User: Which surface of this BLUF domain-containing protein from Motilimonas does the nanobody cover?

Target: MNLYRIVYASTLSESFNSQDIEHILASSRRNNKKQDVSGMLLFSHRYFLQCLEGSRDNINQTYQRILSDERHCRVTIVSYENVTQREFCAWSMGYVPESHLTRELLFKFSASATFDPYTLSNVSALALLKSLHGTVI

Starting nanobody: QVQLQESGGGLVQAGGSLRLSCAASGTTSNIFSMGWYRQAPGKERELVAGIYSETLKYYADSVKSRFTISRDNAKNTVYLQMNSLKPEDTAVYYCAALKLRDDNDPYWGQGTQVTVSS

Here is the predicted structure of the unmutated complex.
């Protein structure tokens, strides 16, 4: 069975509140486990950067639910590719909060120390997410 | 504007306990996360514990099982219960807060000294 990975960025909507993170994680972990989807979610004060891995059908179904979620907007695919192995297989949805992003780390992967996932290349976005494995909750 | 006031620091013997408090005041709406950092002499400031939701918490490996972070939303106060303290826990402890839709820069408290004697 072929593995796929999607990386996407989005912006939290005006309706977003602090409890939405917990609700997003709980539902994502439950649904992803049922569909053998693994992934990681990075949240900054106004942006999401998220990765999902799994079968083509399950990734596409999950992405369609993501597009209709009113808690974020400006959903933008950074990459969608066939892959040989999972990078985030330890988690149905790993979470990295903004407090784990340092200016030094951001400067390593972008032209500035400011987190703006819309300006990351697909290679840099994946590399950033991989660098945060040890800080996942 | 958010103001953070730490309290509860002091001198304690190794193996002892302290409870740090951080009260937030000012425009505290949309604070989505709070946390405790520490800075020992000659070292960089490091994240010790964070609280991001009612159930979503982070602890540095060096303090897991010994420290507990909690929040009283009615009082806009975050606590750090520090048990089984070690001399290497000696540092200035800083409270930090982040607001939704604000800049990435945390609001910082002034810090409270924790000194653990052997």
């Amino acid at each position: 069975m072929n593995l796929y990975r999607i990386v996407y960025a989005s912006t939290l909507s005006e309706s977003f509140n602090s409890q939405d993170i917990e609700h997003i994680l709980a539902s994502s972990r439950r649904n992803n486990k049922k569909q053998d989807v693994s992934g990681m979610l990075l949240f900054s004060h106004r942006y999401f950067l998220q990765c999902l891995e799994g079968s083509r059908d399950n990734i596409n179904q999950t992405y369609q639910r993501i597009l209709s979620d009113e808690r974020h907007c400006r959903v933008t695919i950074v990459s969608y590719e066939n892959v040989t192995q999972r990078e985030f297989c330890a988690w149905s949805m790993g979470y990295v909060p903004e407090s784990h992003l340092t200016r030094e780390l951001l400067f390593k992967f972008s032209a500035s120390a400011t987190f703006d996932p819309y300006t990351l290349s697909n290679v840099s976005a994946l590399a950033l997410l991989k660098s945060l494995h040890g800080t996942v909750i | 504007q958010v103001q953070l006031q730490e309290s509860g620091g002091g001198l304690v013997q190794a193996g002892g306990s302290l409870r740090l408090s951080c009260a937030a005041s000012g425009t505290t709406s949309n604070i989505f996360s709070m946390g405790w950092y520490r800075q020992a002499p000659g070292k960089e400031r490091e994240l010790v514990a964070g609280i991001y939701s009612e159930t979503l918490k982070y602890y540095a490996d060096s303090v897991k099982s010994r420290f507990t972070i909690s929040r009283d939303n009615a009082k806009n106060t975050v606590y750090l219960q520090m048990n089984s303290l070690k001399p290497e826990d000696t540092a200035v402890y800083y409270c930090a807060a982040l607001k939704l839709r604000d800049d990435n820069d945390p609001y910082w408290g002034q810090g409270t000294q924790v000194t653990v004697s052997s």

Model: With each chain numbered sequentially, CDR3 lies mainly along the target loops around Phe16 and His45. CDR1 meets Ser18 and Phe43, while CDR2 spans the Glu22 helix and the stretch from Tyr95 to His100. All structures and binding changes here come from a model's assessment of each interface, not from measurement.

User: What about Thr55Asp+Leu98Ala+Arg101Gly? Binder Thr55 hydrogen-bonds to target Glu22, Leu98 contacts target Glu98, and Arg101 bonds to the target backbone at Ser13 and Phe16.

Model: This candidate is predicted to bind far worse and has no reliable placement. Losing arginine's bonds and putting an acid beside Glu22 could both hurt.

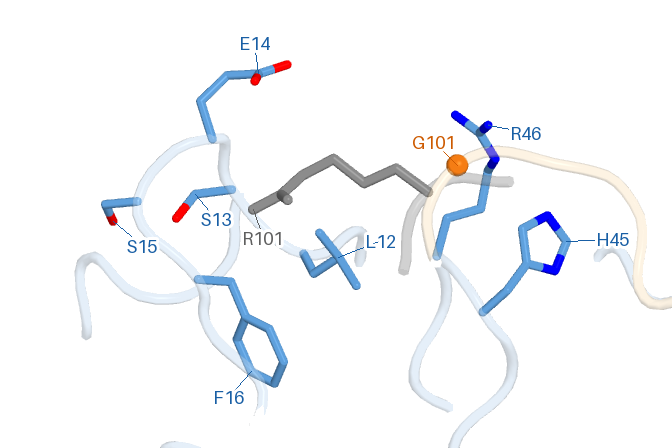
Arg101Gly overlaid on the earlier pose near target Ser13 and Phe16, with the old side chain gray, the new orange and the target blue. The close-ups each come from a single predicted structure, whose polar contacts are dashed; a bond that most other predictions lack is treated as absent in the text.

User: And Phe32His+Tyr52His+Tyr58His? Phe32 rests against target Ser18 and Phe43, Tyr52 against Pro97, Ser99 and Ile137, and Tyr58 against His100 and Ile137.

Model: Predicted affinity is far lower, with the pose uncertain. Smaller, more polar rings may cover these partly hydrophobic patches poorly.

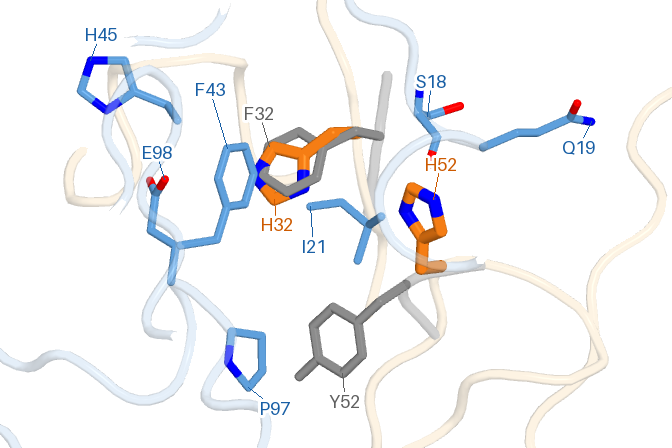
Tyr52His and Phe32His overlaid on the earlier pose near target Phe43 and Pro97.

User: Tyr52Asp+Lys57Thr? In CDR2, Tyr52 also hydrogen-bonds to target Ser99, and Lys57 grazes Ile137.

Model: The pair is predicted to bind far worse. Without a dependable pose, contacts cannot say why.

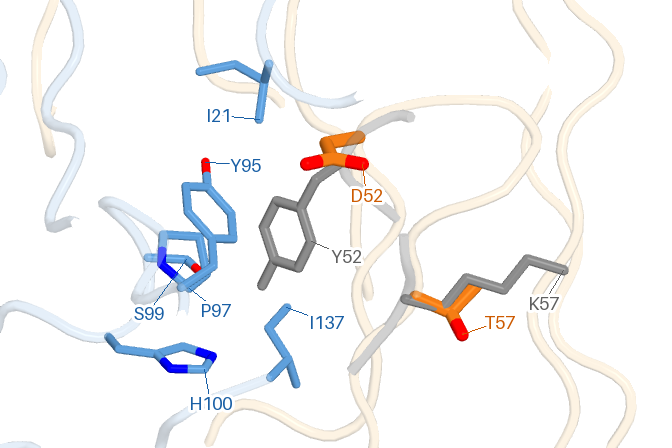
Tyr52Asp and Lys57Thr overlaid on the earlier pose near target Pro97 and Ile137.

User: Tyr52Trp+Lys99His+Asp102Phe? Besides replacing that tyrosine, it changes CDR3's Lys99, which brushes target His45, and Asp102, whose backbone bonds to it.

Model: Predicted affinity falls sharply, and the placement is doubtful. Added bulk may be responsible. The starting design remains the current lead.

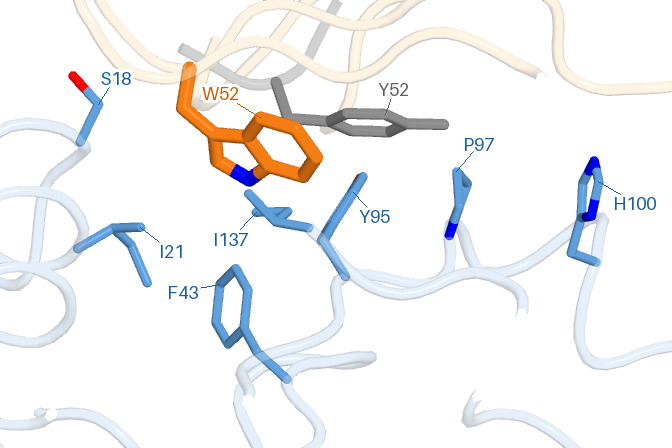
Tyr52Trp near target Tyr95, Pro97 and Ile137.

User: Ser53Gly+Glu54Ser+Lys57Thr? Ser53 hydrogen-bonds to target Glu22, Glu54 skims it, and Lys57 skims Ile137.

Model: This is predicted to bind better and becomes the current lead. Ser54 hydrogen-bonds to target Gln19 and, through its backbone, to Glu22. Binder Leu56 gains contact with Ile21 and Glu22, though binder Asn104 loses its bond to His45. Glycine may let CDR2 settle against the helix, but no substitution is isolated.

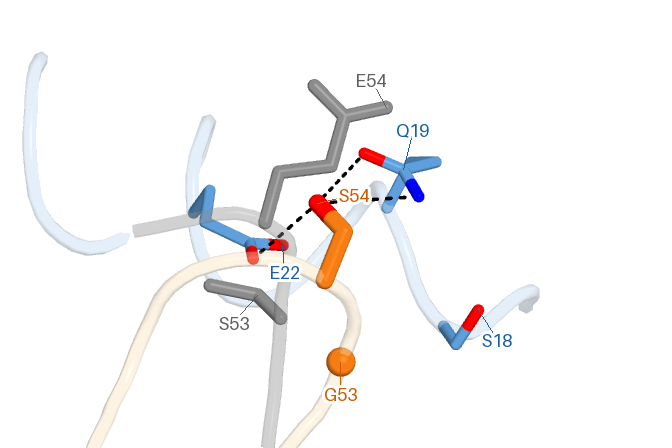
Glu54Ser and Ser53Gly near target Ser18, Gln19 and Glu22.

User: Ser54Glu+Leu98Glu+Arg101Phe? Ser54 holds target Gln19 and Glu22, Leu98 meets target Glu98, and Arg101 bonds to the Ser13 and Phe16 backbone.

Model: Predicted affinity is lower than the current lead's. Phenylalanine keeps contact with target Leu12 and Glu14 but cannot make arginine's side-chain bonds. The new glutamates also sit near target Glu22 and Glu98, so repulsion may contribute.

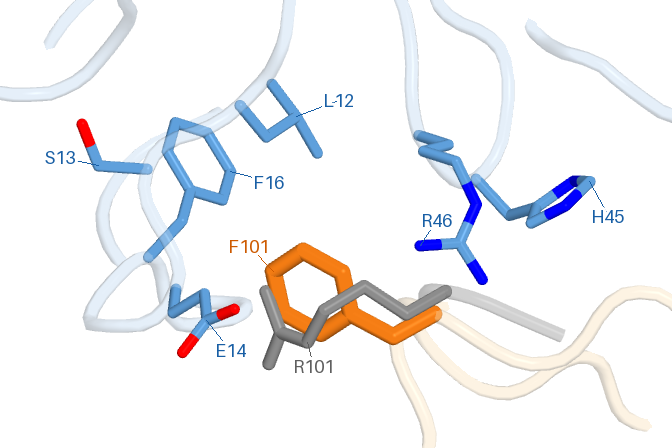
Arg101Phe near target Ser13, Glu14 and Phe16.

User: Phe32Met+Ser54Arg+Lys99Thr? Phe32 now lies against target Ser18, Ile21, Phe43 and Glu98; Ser54 bonds to Gln19, and Lys99 grazes His45.

Model: It is predicted to bind far worse, with no trustworthy pose. Flexible methionine may fill the site less well than a flat ring.

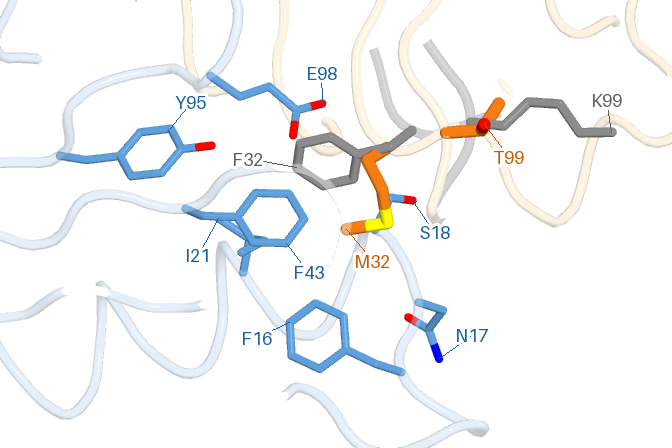
Phe32Met and Lys99Thr near target Ser18, Ile21 and Phe43.

User: Lys99His+Leu100Lys+Asp105Trp, all in CDR3? Lys99 brushes target His45, Leu100 nestles against Phe16, Asn17 and Phe43, and Asp105 forms a salt bridge with target Arg103.

Model: Predicted affinity drops steeply, and the pose is unresolved. Placing a charge among phenylalanines and removing the salt bridge are both plausible costs.

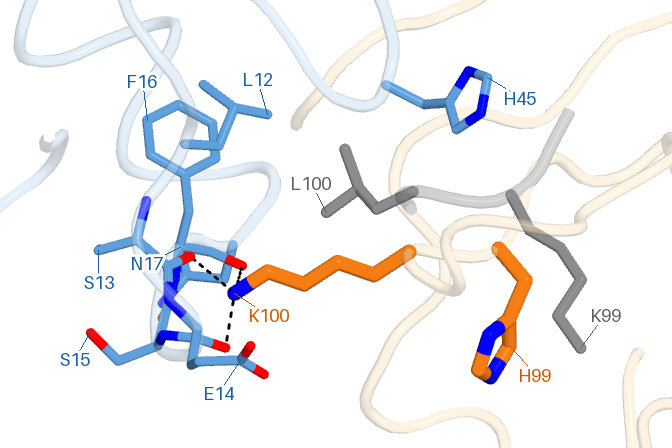
Leu100Lys and Lys99His near target Phe16, Asn17 and His45.

User: Phe32Leu+Ser54Glu+Leu56Ile? Phe32 contacts target Phe43, Ser54 bonds to Gln19, and Leu56 sits against Ile21, Glu22, Leu25 and Tyr95.

Model: This is predicted to bind far worse, without a settled placement. Positions 32 and 56 stay hydrophobic, so shape may matter, although the glutamate could share the blame.

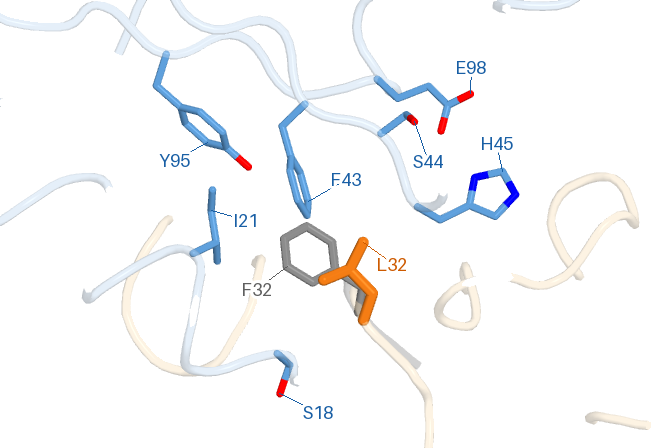
Phe32Leu near target Ser18, Ile21 and Phe43.

User: Ser54His+Arg101Leu? These replace the partners of target Gln19 and of the Ser13 and Phe16 backbone.

Model: Predicted affinity is lower. His54 keeps serine's bonds and adds one to target Ser18, whereas Leu101 loses those to Ser13 and Phe16. That suggests arginine's hydrogen-bond donors matter more than hydrophobic contact here.

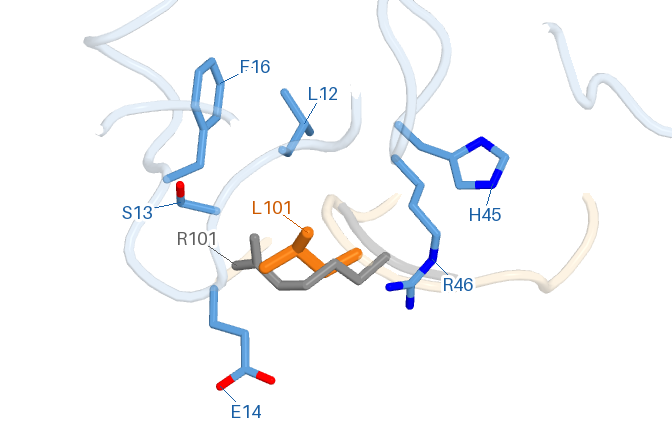
Arg101Leu near target Leu12, Ser13 and Phe16.

User: Phe32Gln+Ser54Arg+Leu100Asp? Phe32 and Leu100 both contact target Phe43, and Ser54 bonds to Gln19.

Model: The candidate is predicted to bind far worse and cannot be placed reliably. Polar side chains probably suit the Phe43 patch poorly.

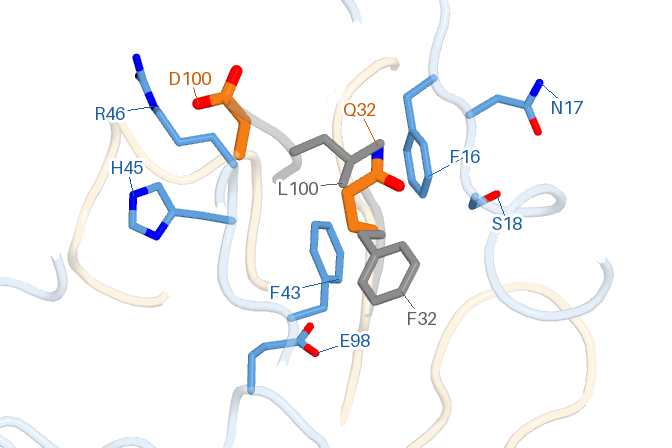
Phe32Gln and Leu100Asp overlaid on the earlier pose near target Phe16 and Phe43.

User: Phe32Lys+Gly53Asn+Tyr58Lys? Phe32 covers target Ile21 and Phe43, Gly53 skims Ser18 and Glu22, and Tyr58 meets His100 and Ile137.

Model: Predicted affinity is far lower, with an uncertain pose. Burying lysine at 32 could be costly, and asparagine may crowd the helix. The current lead stands.

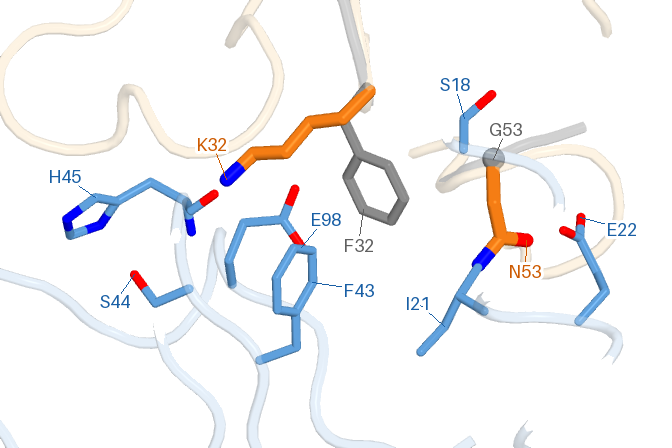
Phe32Lys and Gly53Asn overlaid on the earlier pose near target Glu22 and Phe43.

User: Tyr52Asp+Leu98Asn? Tyr52 contacts target Pro97 and bonds to Ser99, while Leu98 leans on target Glu98.

Model: The pair is predicted to bind better and becomes the current lead. Asp52 hydrogen-bonds to target Tyr95, and Asn98 only grazes Glu98. Tyr52Asp appeared in an earlier losing candidate, so its effect seems to depend on Asn98 or the changes at 53 and 54.

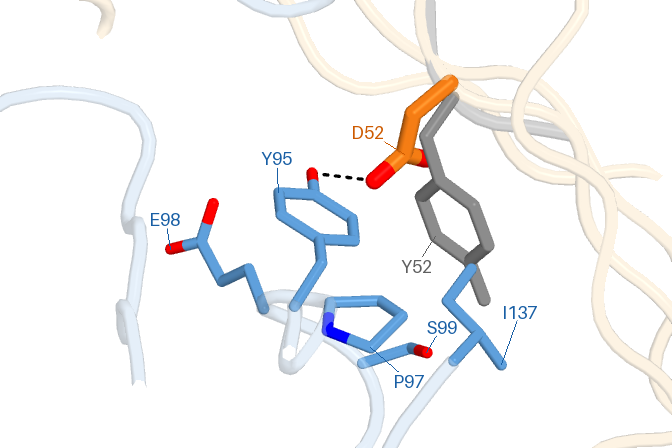
Tyr52Asp near target Tyr95, Pro97 and Ser99.

User: Leu56Trp+Thr57Leu+Asp102Asn? Leu56 fits against target Ile21, Leu25 and Tyr95; Thr57 brushes Ile137, and Asp102 brushes His45 and Arg46.

Model: Predicted affinity is far lower, and no firm pose emerges. Tryptophan may not fit where leucine does.

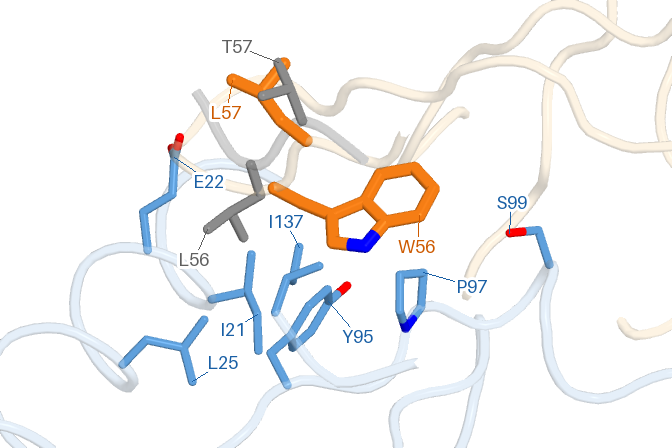
Leu56Trp and Thr57Leu overlaid on the earlier pose near target Leu25, Tyr95 and Ile137.

User: Asp52Tyr+Ser54Glu+Thr57Lys? Asp52 bonds to target Tyr95, Ser54 bonds to Gln19 and Glu22, and Thr57 grazes Ile137.

Model: Restoring these starting residues is predicted to make binding far worse, with the placement in doubt. They may be poorly compatible with binder Gly53 and Asn98.

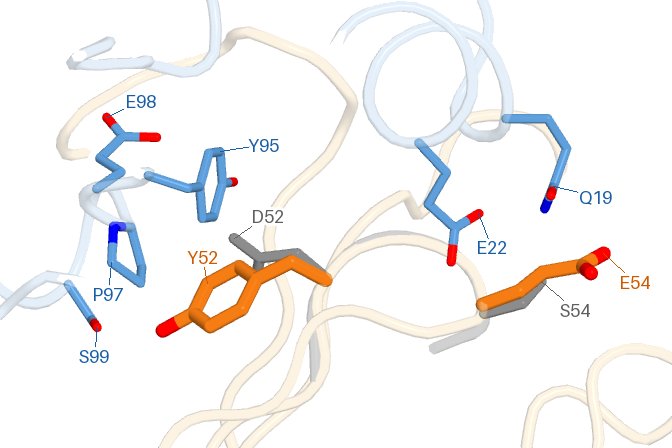
Asp52Tyr and Ser54Glu overlaid on the earlier pose near target Glu22 and Tyr95.

User: Ser54Asp+Thr57Arg+Tyr58Asn? Ser54 holds target Gln19 and Glu22, Thr57 skims Ile137, and Tyr58 covers Pro97, His100 and Ile137.

Model: Predicted affinity is higher, making this the current lead. Asp54 keeps serine's bonds and adds contact with Gln19, despite the nearby charge of Glu22. Arg57 still only skims Ile137, Asn58 retains just Pro97, and binder Arg101 gains contact with Leu12. These shifts do not clearly explain the gain.

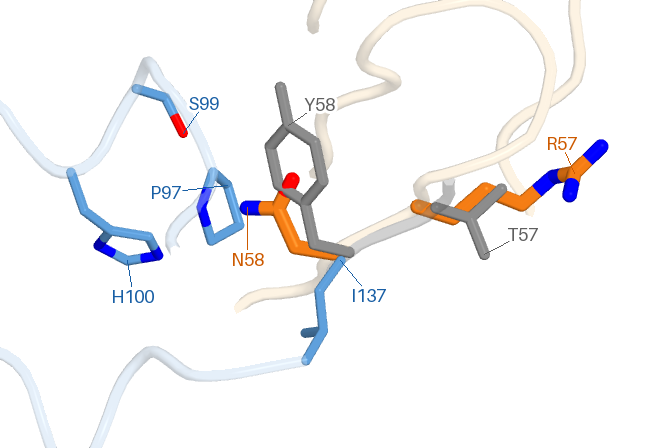
Tyr58Asn and Thr57Arg near target Pro97, His100 and Ile137.

User: Which design is best overall?

Model: That one, carrying Tyr52Asp+Ser53Gly+Glu54Asp+Lys57Arg+Tyr58Asn+Leu98Asn. It is predicted to bind far better than the start, with a confidently modelled interface.

Final nanobody: QVQLQESGGGLVQAGGSLRLSCAASGTTSNIFSMGWYRQAPGKERELVAGIDGDTLRNYADSVKSRFTISRDNAKNTVYLQMNSLKPEDTAVYYCAANKLRDDNDPYWGQGTQVTVSS

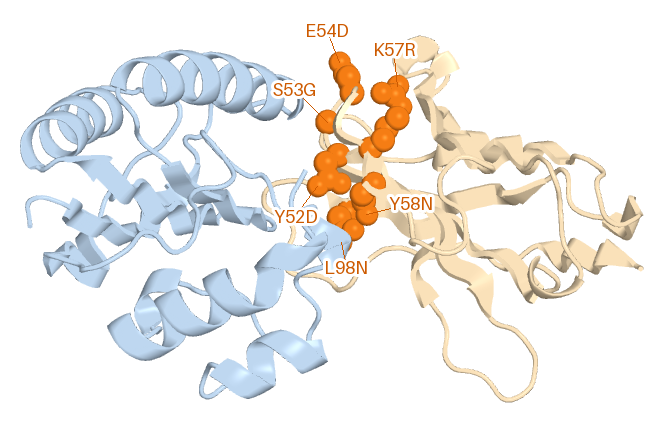
The final complex, with the target pale blue, the binder pale orange and the changed side chains as orange spheres.

User: What does this target want from a binder?

Model: The predictions favor hydrophobic anchors: binder Phe32 and Leu100 at target Phe43, and Leu56 against Ile21, Leu25 and Tyr95. They also favor Arg101 donating hydrogen bonds to the target backbone from Ser13 to Phe16. Every candidate replacing one of these fared worse, though always alongside other substitutions.

Around the anchors, they favor small or polar residues in combination: Asp52 bonding to target Tyr95, glycine at 53, serine or aspartate at 54 facing Gln19, Thr55 bonding to Glu22, and asparagines at 58 and 98.

They argue against charges on the Phe43 patch, extra bulk at 56, and glutamate at 54 or 98 beside the target's own glutamates, although the shorter Asp54 is tolerated.